Substitutions in a minibinder against Bacillus subtilis probable adenylyl-sulfate kinase

The target was the probable adenylyl-sulfate kinase of Bacillus subtilis.

Target sequence: MTHNPNIIWHPAAISKSDRQSLNGHKSCVLWFTGLSGSGKSVLANAVDEKLYRKGIQSYVLDGDNIRHGLNKDLGFQTGDRIENIRRIGEVAKLFVDSGQMILTAFISPFREDRDMVRALFPKGEFFEIYVKCPLHVCEQRDPKGLYKKARNGEIKHFTGIDSPYEAPLSPDFIIESDQTSISDGADLIINALQNRGII

Starting binder sequence: RRYDASAERMLEKLNALFSRTPEERRRNARLMRLAREYLDRHPGGLGEALRQVAMALLYGRFEEARRWLESH

Co-folded model of the target and the binder:
Amino acid sequence: MTHNPNIIWHPAAISKSDRQSLNGHKSCVLWFTGLSGSGKSVLANAVDEKLYRKGIQSYVLDGDNIRHGLNKDLGFQTGDRIENIRRIGEVAKLFVDSGQMILTAFISPFREDRDMVRALFPKGEFFEIYVKCPLHVCEQRDPKGLYKKARNGEIKHFTGIDSPYEAPLSPDFIIESDQTSISDGADLIINALQNRGII
Amino acid sequence: RRYDASAERMLEKLNALFSRTPEERRRNARLMRLAREYLDRHPGGLGEALRQVAMALLYGRFEEARRWLESH
Repeated sequence: MTHNPNIIWHPAAISKSDRQSLNGHKSCVLWFTGLSGSGKSVLANAVDEKLYRKGIQSYVLDGDNIRHGLNKDLGFQTGDRIENIRRIGEVAKLFVDSGQMILTAFISPFREDRDMVRALFPKGEFFEIYVKCPLHVCEQRDPKGLYKKARNGEIKHFTGIDSPYEAPLSPDFIIESDQTSISDGADLIINALQNRGII
Repeated sequence: RRYDASAERMLEKLNALFSRTPEERRRNARLMRLAREYLDRHPGGLGEALRQVAMALLYGRFEEARRWLESH
């Protein structure tokens, strides 16, 4: 907009497209889903590091940290679960609108919840990454001791033990974390983002 | 003016999303003021301001976010 000193013009709001142009890359959500112990957080952080070294503006939301914060405000009942995912989705949308890549590492076990968040984004701005790892491998790894606690009854409603995990029907990426190194899995995602012109 | 109107709208949305009680409104208003002051010092800093605000609101790490925003 041309500025004339005799006319005061209010500047137009900075758009998502303006921010992408400024940053030199598009923005989107990389939504990592999978069982506890599948490597979601490690993979998300590996992707984040590769994005950072390429000059891409990105941020990781770790579901364990969010669950701790959200637990103080909301319980884990069905209504609380839906509000928790809605808040996460709205936060993710703000990051995307600011021109950033947002990487979210949650179990997010229910398809309807993931689909609700997906619906907040136009095509090309939400990518579902299924971090696929067989339950027995996740349980053998048990990096936080949570499977042991769930089997002992110390944790109730633990996904994969006494609560279901609904695998994505049409994920954008499948990373078989029991068969693929973290670095190779991250490279697959990075290469796909490059091939799509996002980064 | 270095103020970013779209950044202000994003902070207002975050504030509204997480401010349900009078205590939350007061706490979050202080956080938003700090984020705005940071953005006054760093016109291109929207991404980092959002990261700090999100850390506080989603993870409960308000003191850590306050210290970061004040020291930068």

All structures and outcomes below were computed from predicted binding interfaces, and none was measured.

Trial 1. M10R+Y59F was predicted to be detrimental to binding relative to the starting design, the first parent. Binder R10 hydrogen-bonded to target S98 but brought positive charge near target R19. Lacking a hydroxyl, binder F59 lost the hydrogen bond to the target D62 backbone and reached target F76, I88 and F106 in a shifted pose. Either change may have been costly.

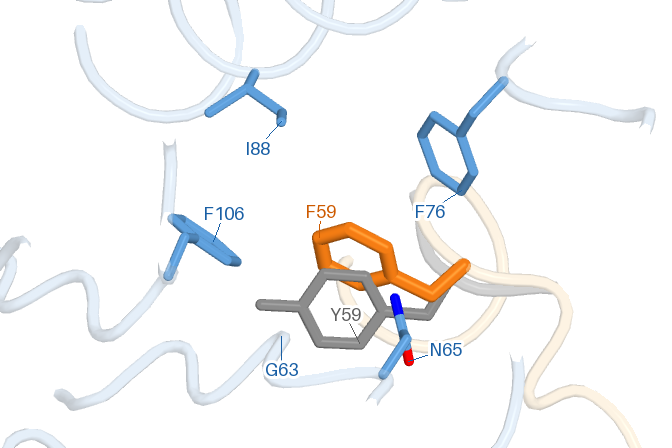
Y59F near target G63, N65, F76, I88 and F106, with the old binder laid onto the new pose, the old side chain gray, the new one orange and target residues blue. Here and below, any dashes link polar atoms that lie close in one sampled model; the text goes by what most predictions agree on, which may be fewer bonds.

Trial 2. All told, the R2N+D4P+M10Y+L58I variant was predicted to bind slightly more strongly, and it became the parent. In binder helix 1, Y10 kept methionine's contacts with target L94, D97 and S98 and added hydrogen bonds to the D97 side chain and backbone. These may have offset the lost salt bridge between binder D4 and target R19. Binder I58 still lay against target L61 and V91, while binder N2 had no stable partner.

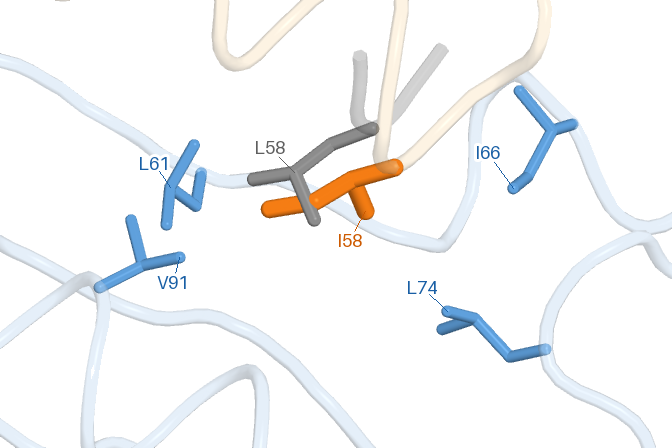
L58I with target L61, I66, L74 and V91.

Trial 3. N15E+R20K+E24R+R51A was expected to lower affinity sharply. Binder K20 lost the salt bridge to target E83 and sat near the like charges of target R86 and R87, while binder A51 gave up a hydrogen bond to the target S58 backbone. The pose moved, and binder E15 and R24 made little or no contact.

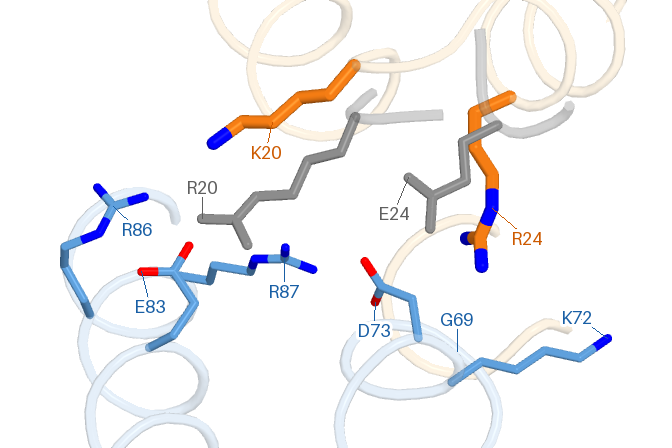
R20K+E24R with target G69, K72, D73, E83, R86 and R87.

Trial 4. In short, predicted binding for S6E+F18V was far worse. In the parent, S6 hydrogen-bonded to target R19, and the F18 ring rested on target R87 and V91. The smaller valine may have left that surface uncovered, but the variant could not be placed reliably, so its contacts were unknown.

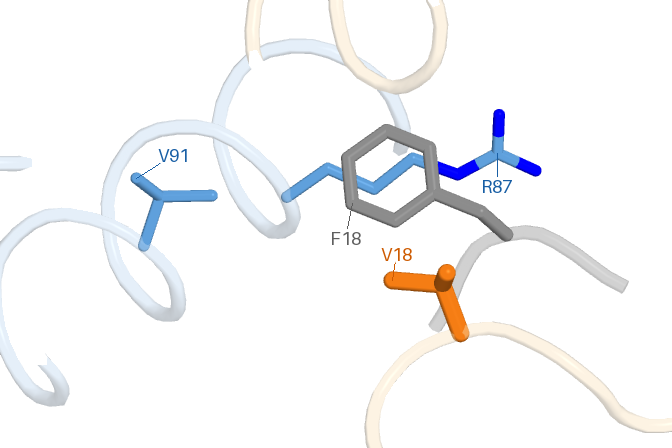
F18V with target R87 and V91.

Trial 5. With Y10I+Y59Q, predicted binding fell steeply. The pose changed, and binder I10 touched only target S98, losing the hydrogen bonds to target D97. Binder Q59 still bonded to the target D62 backbone, so preserving that bond was evidently not enough.

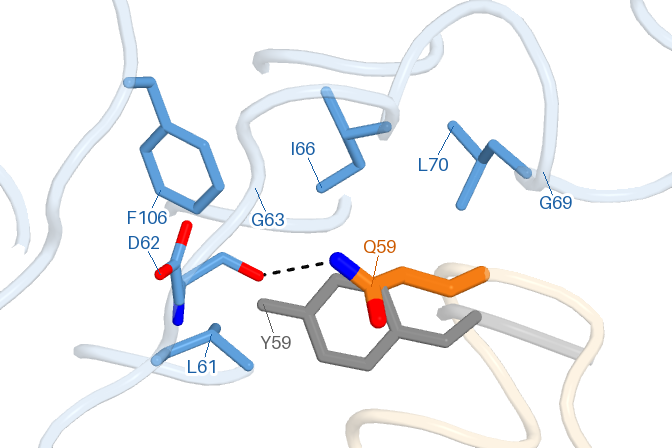
Y59Q with target L61, D62, G63, I66 and L70.

Trial 6. For binding, G44D+M55Q was predicted to be about neutral, and the parent was retained. Binder D44, in a loop, formed no lasting contact. Binder Q55 gained a hydrogen bond to target Y59, perhaps balanced by the loss of the salt bridge between binder R20 and target E83 as the pose shifted.

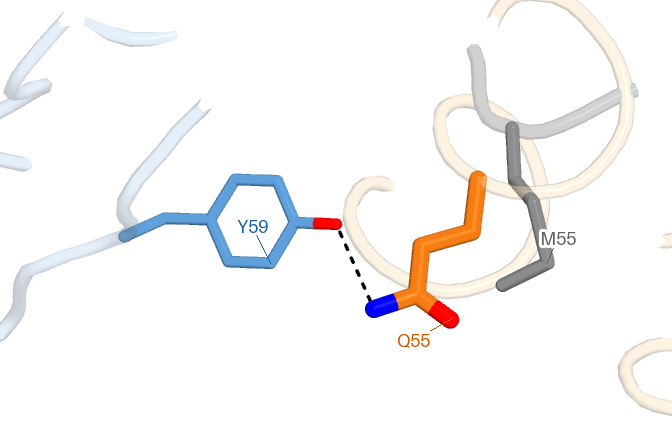
M55Q with target Y59.

Trial 7. Overall, the L46W variant was modelled as binding far more weakly. In binder helix 3, L46 had only grazed target R19 and S98, and W46 only grazed target S98 and Q100. The binder nevertheless moved and lost its links to target E83 and R87, suggesting that the bulky indole did not fit the parent's pose.

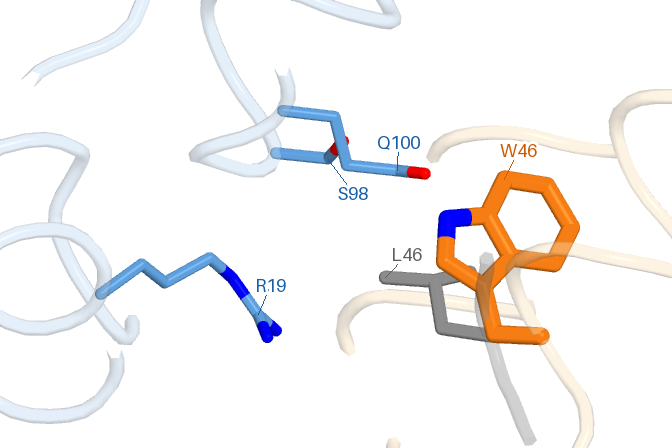
L46W with target R19, S98 and Q100.

Trial 8. R51T+M55W was expected to reduce affinity. The short binder T51 lost the hydrogen bond to the target S58 backbone and merely brushed target Y59, V60 and F95. Despite its size, binder W55 made only marginal contact with target L61 and D62, apparently offering little in return.

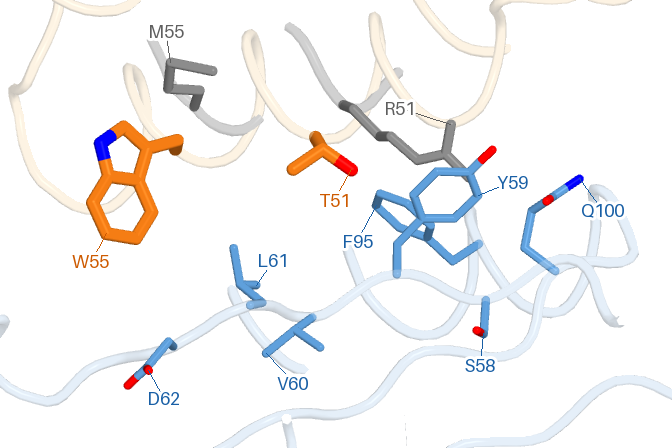
R51T+M55W with target S58, Y59, V60, L61, D62 and F95.

Trial 9. The prediction for A5W+S6M+Y10V+Y59R was, in brief, far worse. Binder W5 reached target I14, and binder R59 kept the bond to the target D62 backbone in an altered pose. However, the nonpolar binder M6 and V10 lost the hydrogen bonds to target R19 and D97, respectively, which may have loosened helix 1.

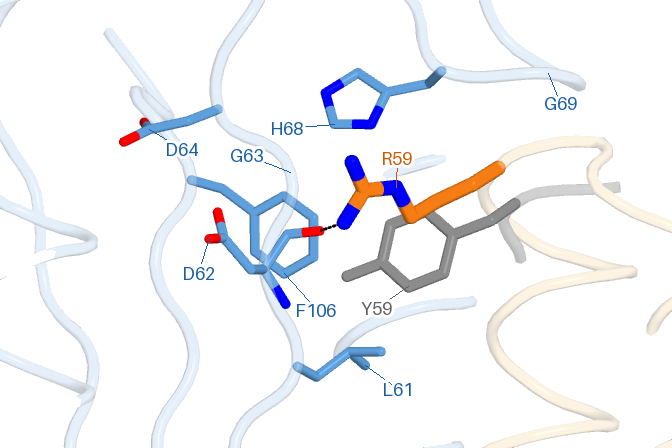
Y59R with target L61, D62, G63, D64 and G69.

Trial 10. With M55Q alone, predicted binding stayed about level, and the substitution was not kept. Although the pose shifted, glutamine skimmed target Y59 just as methionine had, suggesting that binder position 55 contributed little.

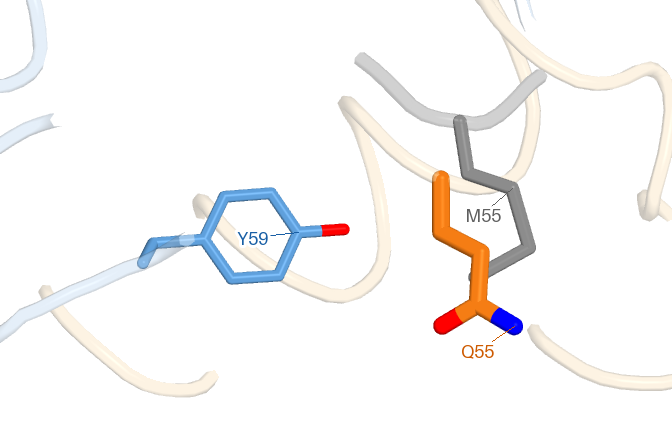
M55Q beside target Y59.

Trial 11. Y10V+L17Q was predicted to be highly detrimental to binding. The parent's Y10 had hydrogen-bonded to target D97, and its L17 had lain against target E90 with a backbone hydrogen bond to target R87. Valine has no hydroxyl to replace tyrosine's, but without a dependable pose the cause remained uncertain.

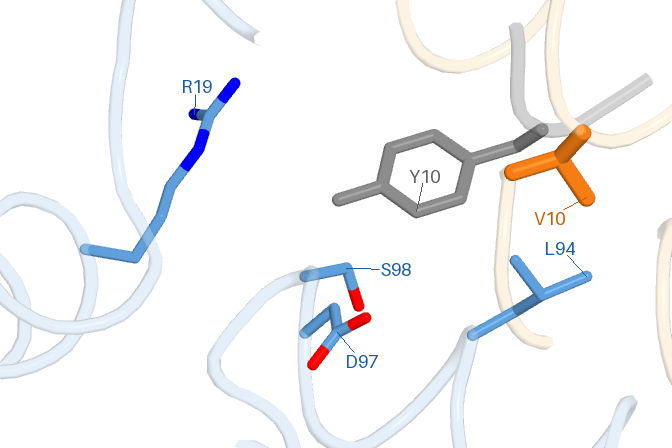
Y10V with target R19, L94, D97 and S98.

Trial 12. On balance, the Y10M+Y59F variant was computed to bind far more weakly. Binder M10 kept target L94 and S98 but lost target D97. Binder F59 again lacked the bond to the target D62 backbone and settled against target I66, L74, I88 and F106 in a shifted pose. Hydrophobic packing apparently did not compensate for the missing polar contacts.

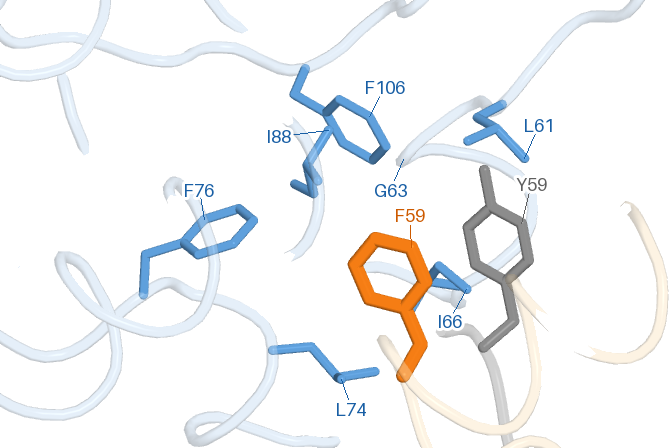
Y59F with target I66, L74, F76, I88 and F106.

Trial 13. Y10M+R51K was expected to leave affinity roughly intact, and the parent stood. Binder M10 contacted target L94, D97 and S98 without hydrogen bonds, while binder K51 lay along target Y59 and F95 without the bond to target S58. This tolerance pointed to Y59F as the likelier liability in trial 12, although K51 could have masked a cost here.

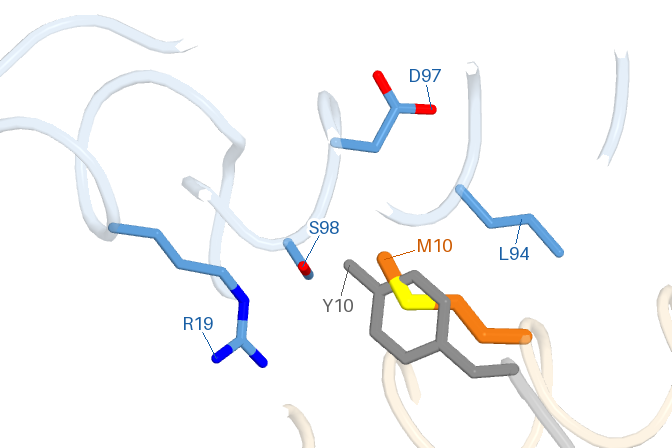
Y10M with target R19, L94, D97 and S98.

Trial 14. In a word, predicted binding for A5W+S6L+R51I+I58V was worse. Binder W5 met target W9 and P11, and binder I51 met target Y59, L61 and F95. In the new pose, binder V58 exchanged target L61 and V91 for I88, and the hydrogen bonds from binder positions 6 and 59 to target R19 and D62 disappeared. Those losses may have outweighed the added packing.

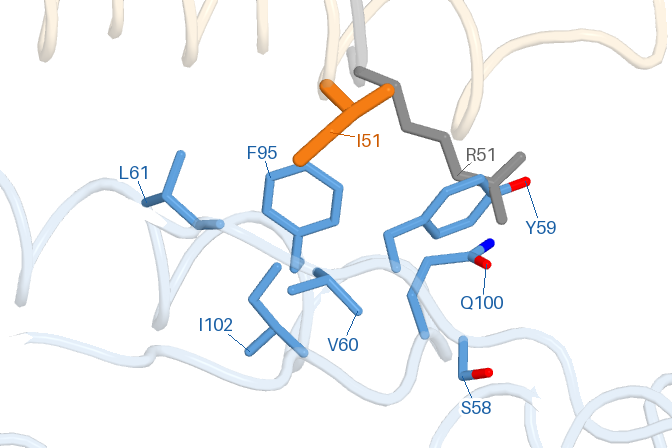
R51I with target S58, Y59, L61 and F95.

Trial 15. With Y10M+Y59E, predicted binding went down. Binder M10 again lacked hydrogen bonds to target D97. As the pose shifted, binder E59 left target D62 and I66, touching target N65 and hydrogen-bonding to target Y59 instead. A carboxylate was plausibly ill suited to a site that was both acidic and hydrophobic.

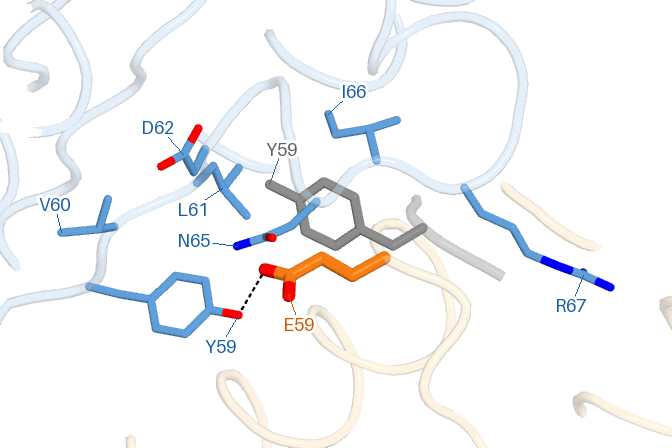
Binder Y59E with target Y59, D62, N65, I66 and R67.

Trial 16. K13Y+A54L was predicted to be strongly detrimental to binding. Binder Y13 left target L94 for target W9 and E90, hydrogen-bonding to the latter, and binder L54 reached target V91 as well as F95. The pose moved, separating binder Y10 from target D97 and S98 and breaking the bond between binder S6 and target R19. The added bulk may have displaced helix 1.

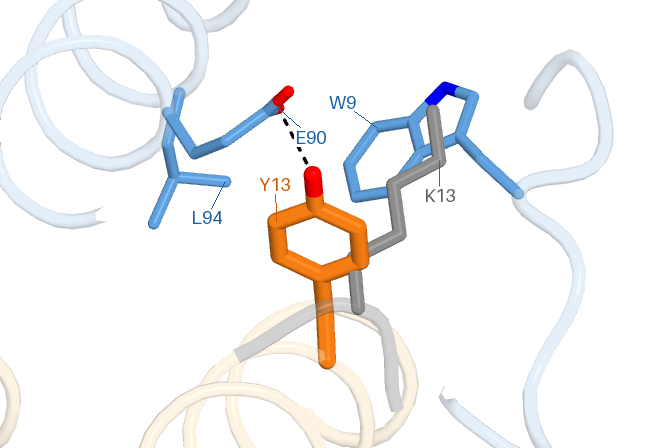
K13Y with target W9, E90 and L94.

Trial 17. All told, the R51Y+R66I variant was predicted to bind more strongly, and it became the parent. Binder Y51 gave up the bond to the target S58 backbone but packed against both target Y59 and F95, while binder E48 gained a hydrogen bond to target Y59. Binder position 66 made no persistent contact before or after, so packing among aromatic rings was the likelier explanation, though neither substitution was tested alone.

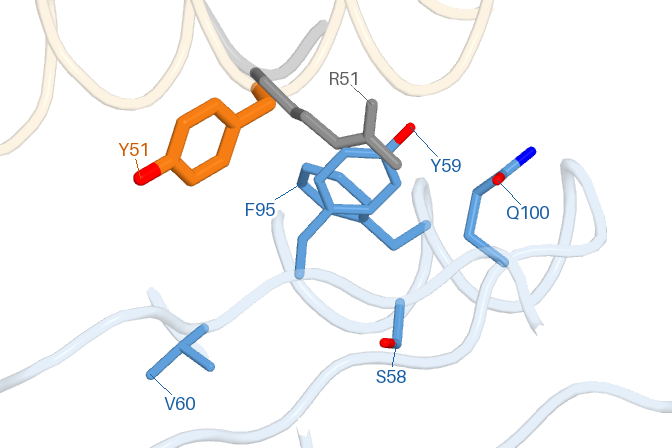
R51Y with target S58, Y59, V60, F95 and Q100.

Trial 18. A7S was expected to raise affinity, and it was carried forward. Binder A7 had scarcely reached target R19, whereas S7 hydrogen-bonded to it alongside binder S6. The small hydroxyl probably helped by giving the arginine another polar partner with little added bulk.

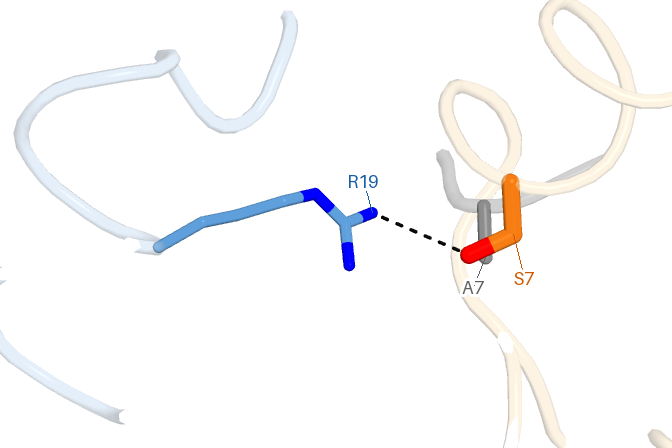
A7S with target R19.

The best design was that of trial 18, which carried R2N+D4P+A7S+M10Y+R51Y+L58I+R66I and was predicted to bind far better than the start.

Final binder sequence: RNYPASSERYLEKLNALFSRTPEERRRNARLMRLAREYLDRHPGGLGEALYQVAMALIYGRFEEAIRWLESH

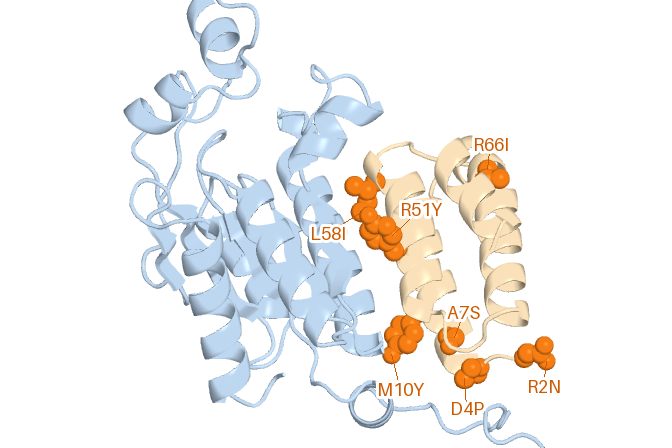
The whole final complex, with the target pale blue, the binder pale orange and side chains that differ from the start as orange spheres.

The predictions favored an interface carried by binder helices 1 and 3, with hydrophobic packing bordered by hydrogen bonds. On helix 1, they favored small hydroxyl side chains at positions 6 and 7 for target R19, and tyrosine at position 10 for target D97 and S98, with methionine apparently tolerated. Binder K13, L14, L17 and F18 covered the target helix from R87 to L94, and nearby binder R20 paired with target E83. On helix 3, the preferred side chains were leucine at position 46, an aromatic ring at 51 joining binder L50 against target F95, isoleucine or leucine at 58 for target V91, and tyrosine at 59, which both packed against target I66 and hydrogen-bonded to the target D62 backbone.

The predictions most directly disfavored tryptophan at binder position 46. On the weaker evidence of combined substitutions, they also argued against replacing binder S6, L17, F18, R20 or Y59, placing arginine or β-branched residues at position 10, using short or β-branched residues at 51, and adding bulk at 13 and 54. New contacts generally did not pay when they came with a shifted pose and the loss of established polar bonds.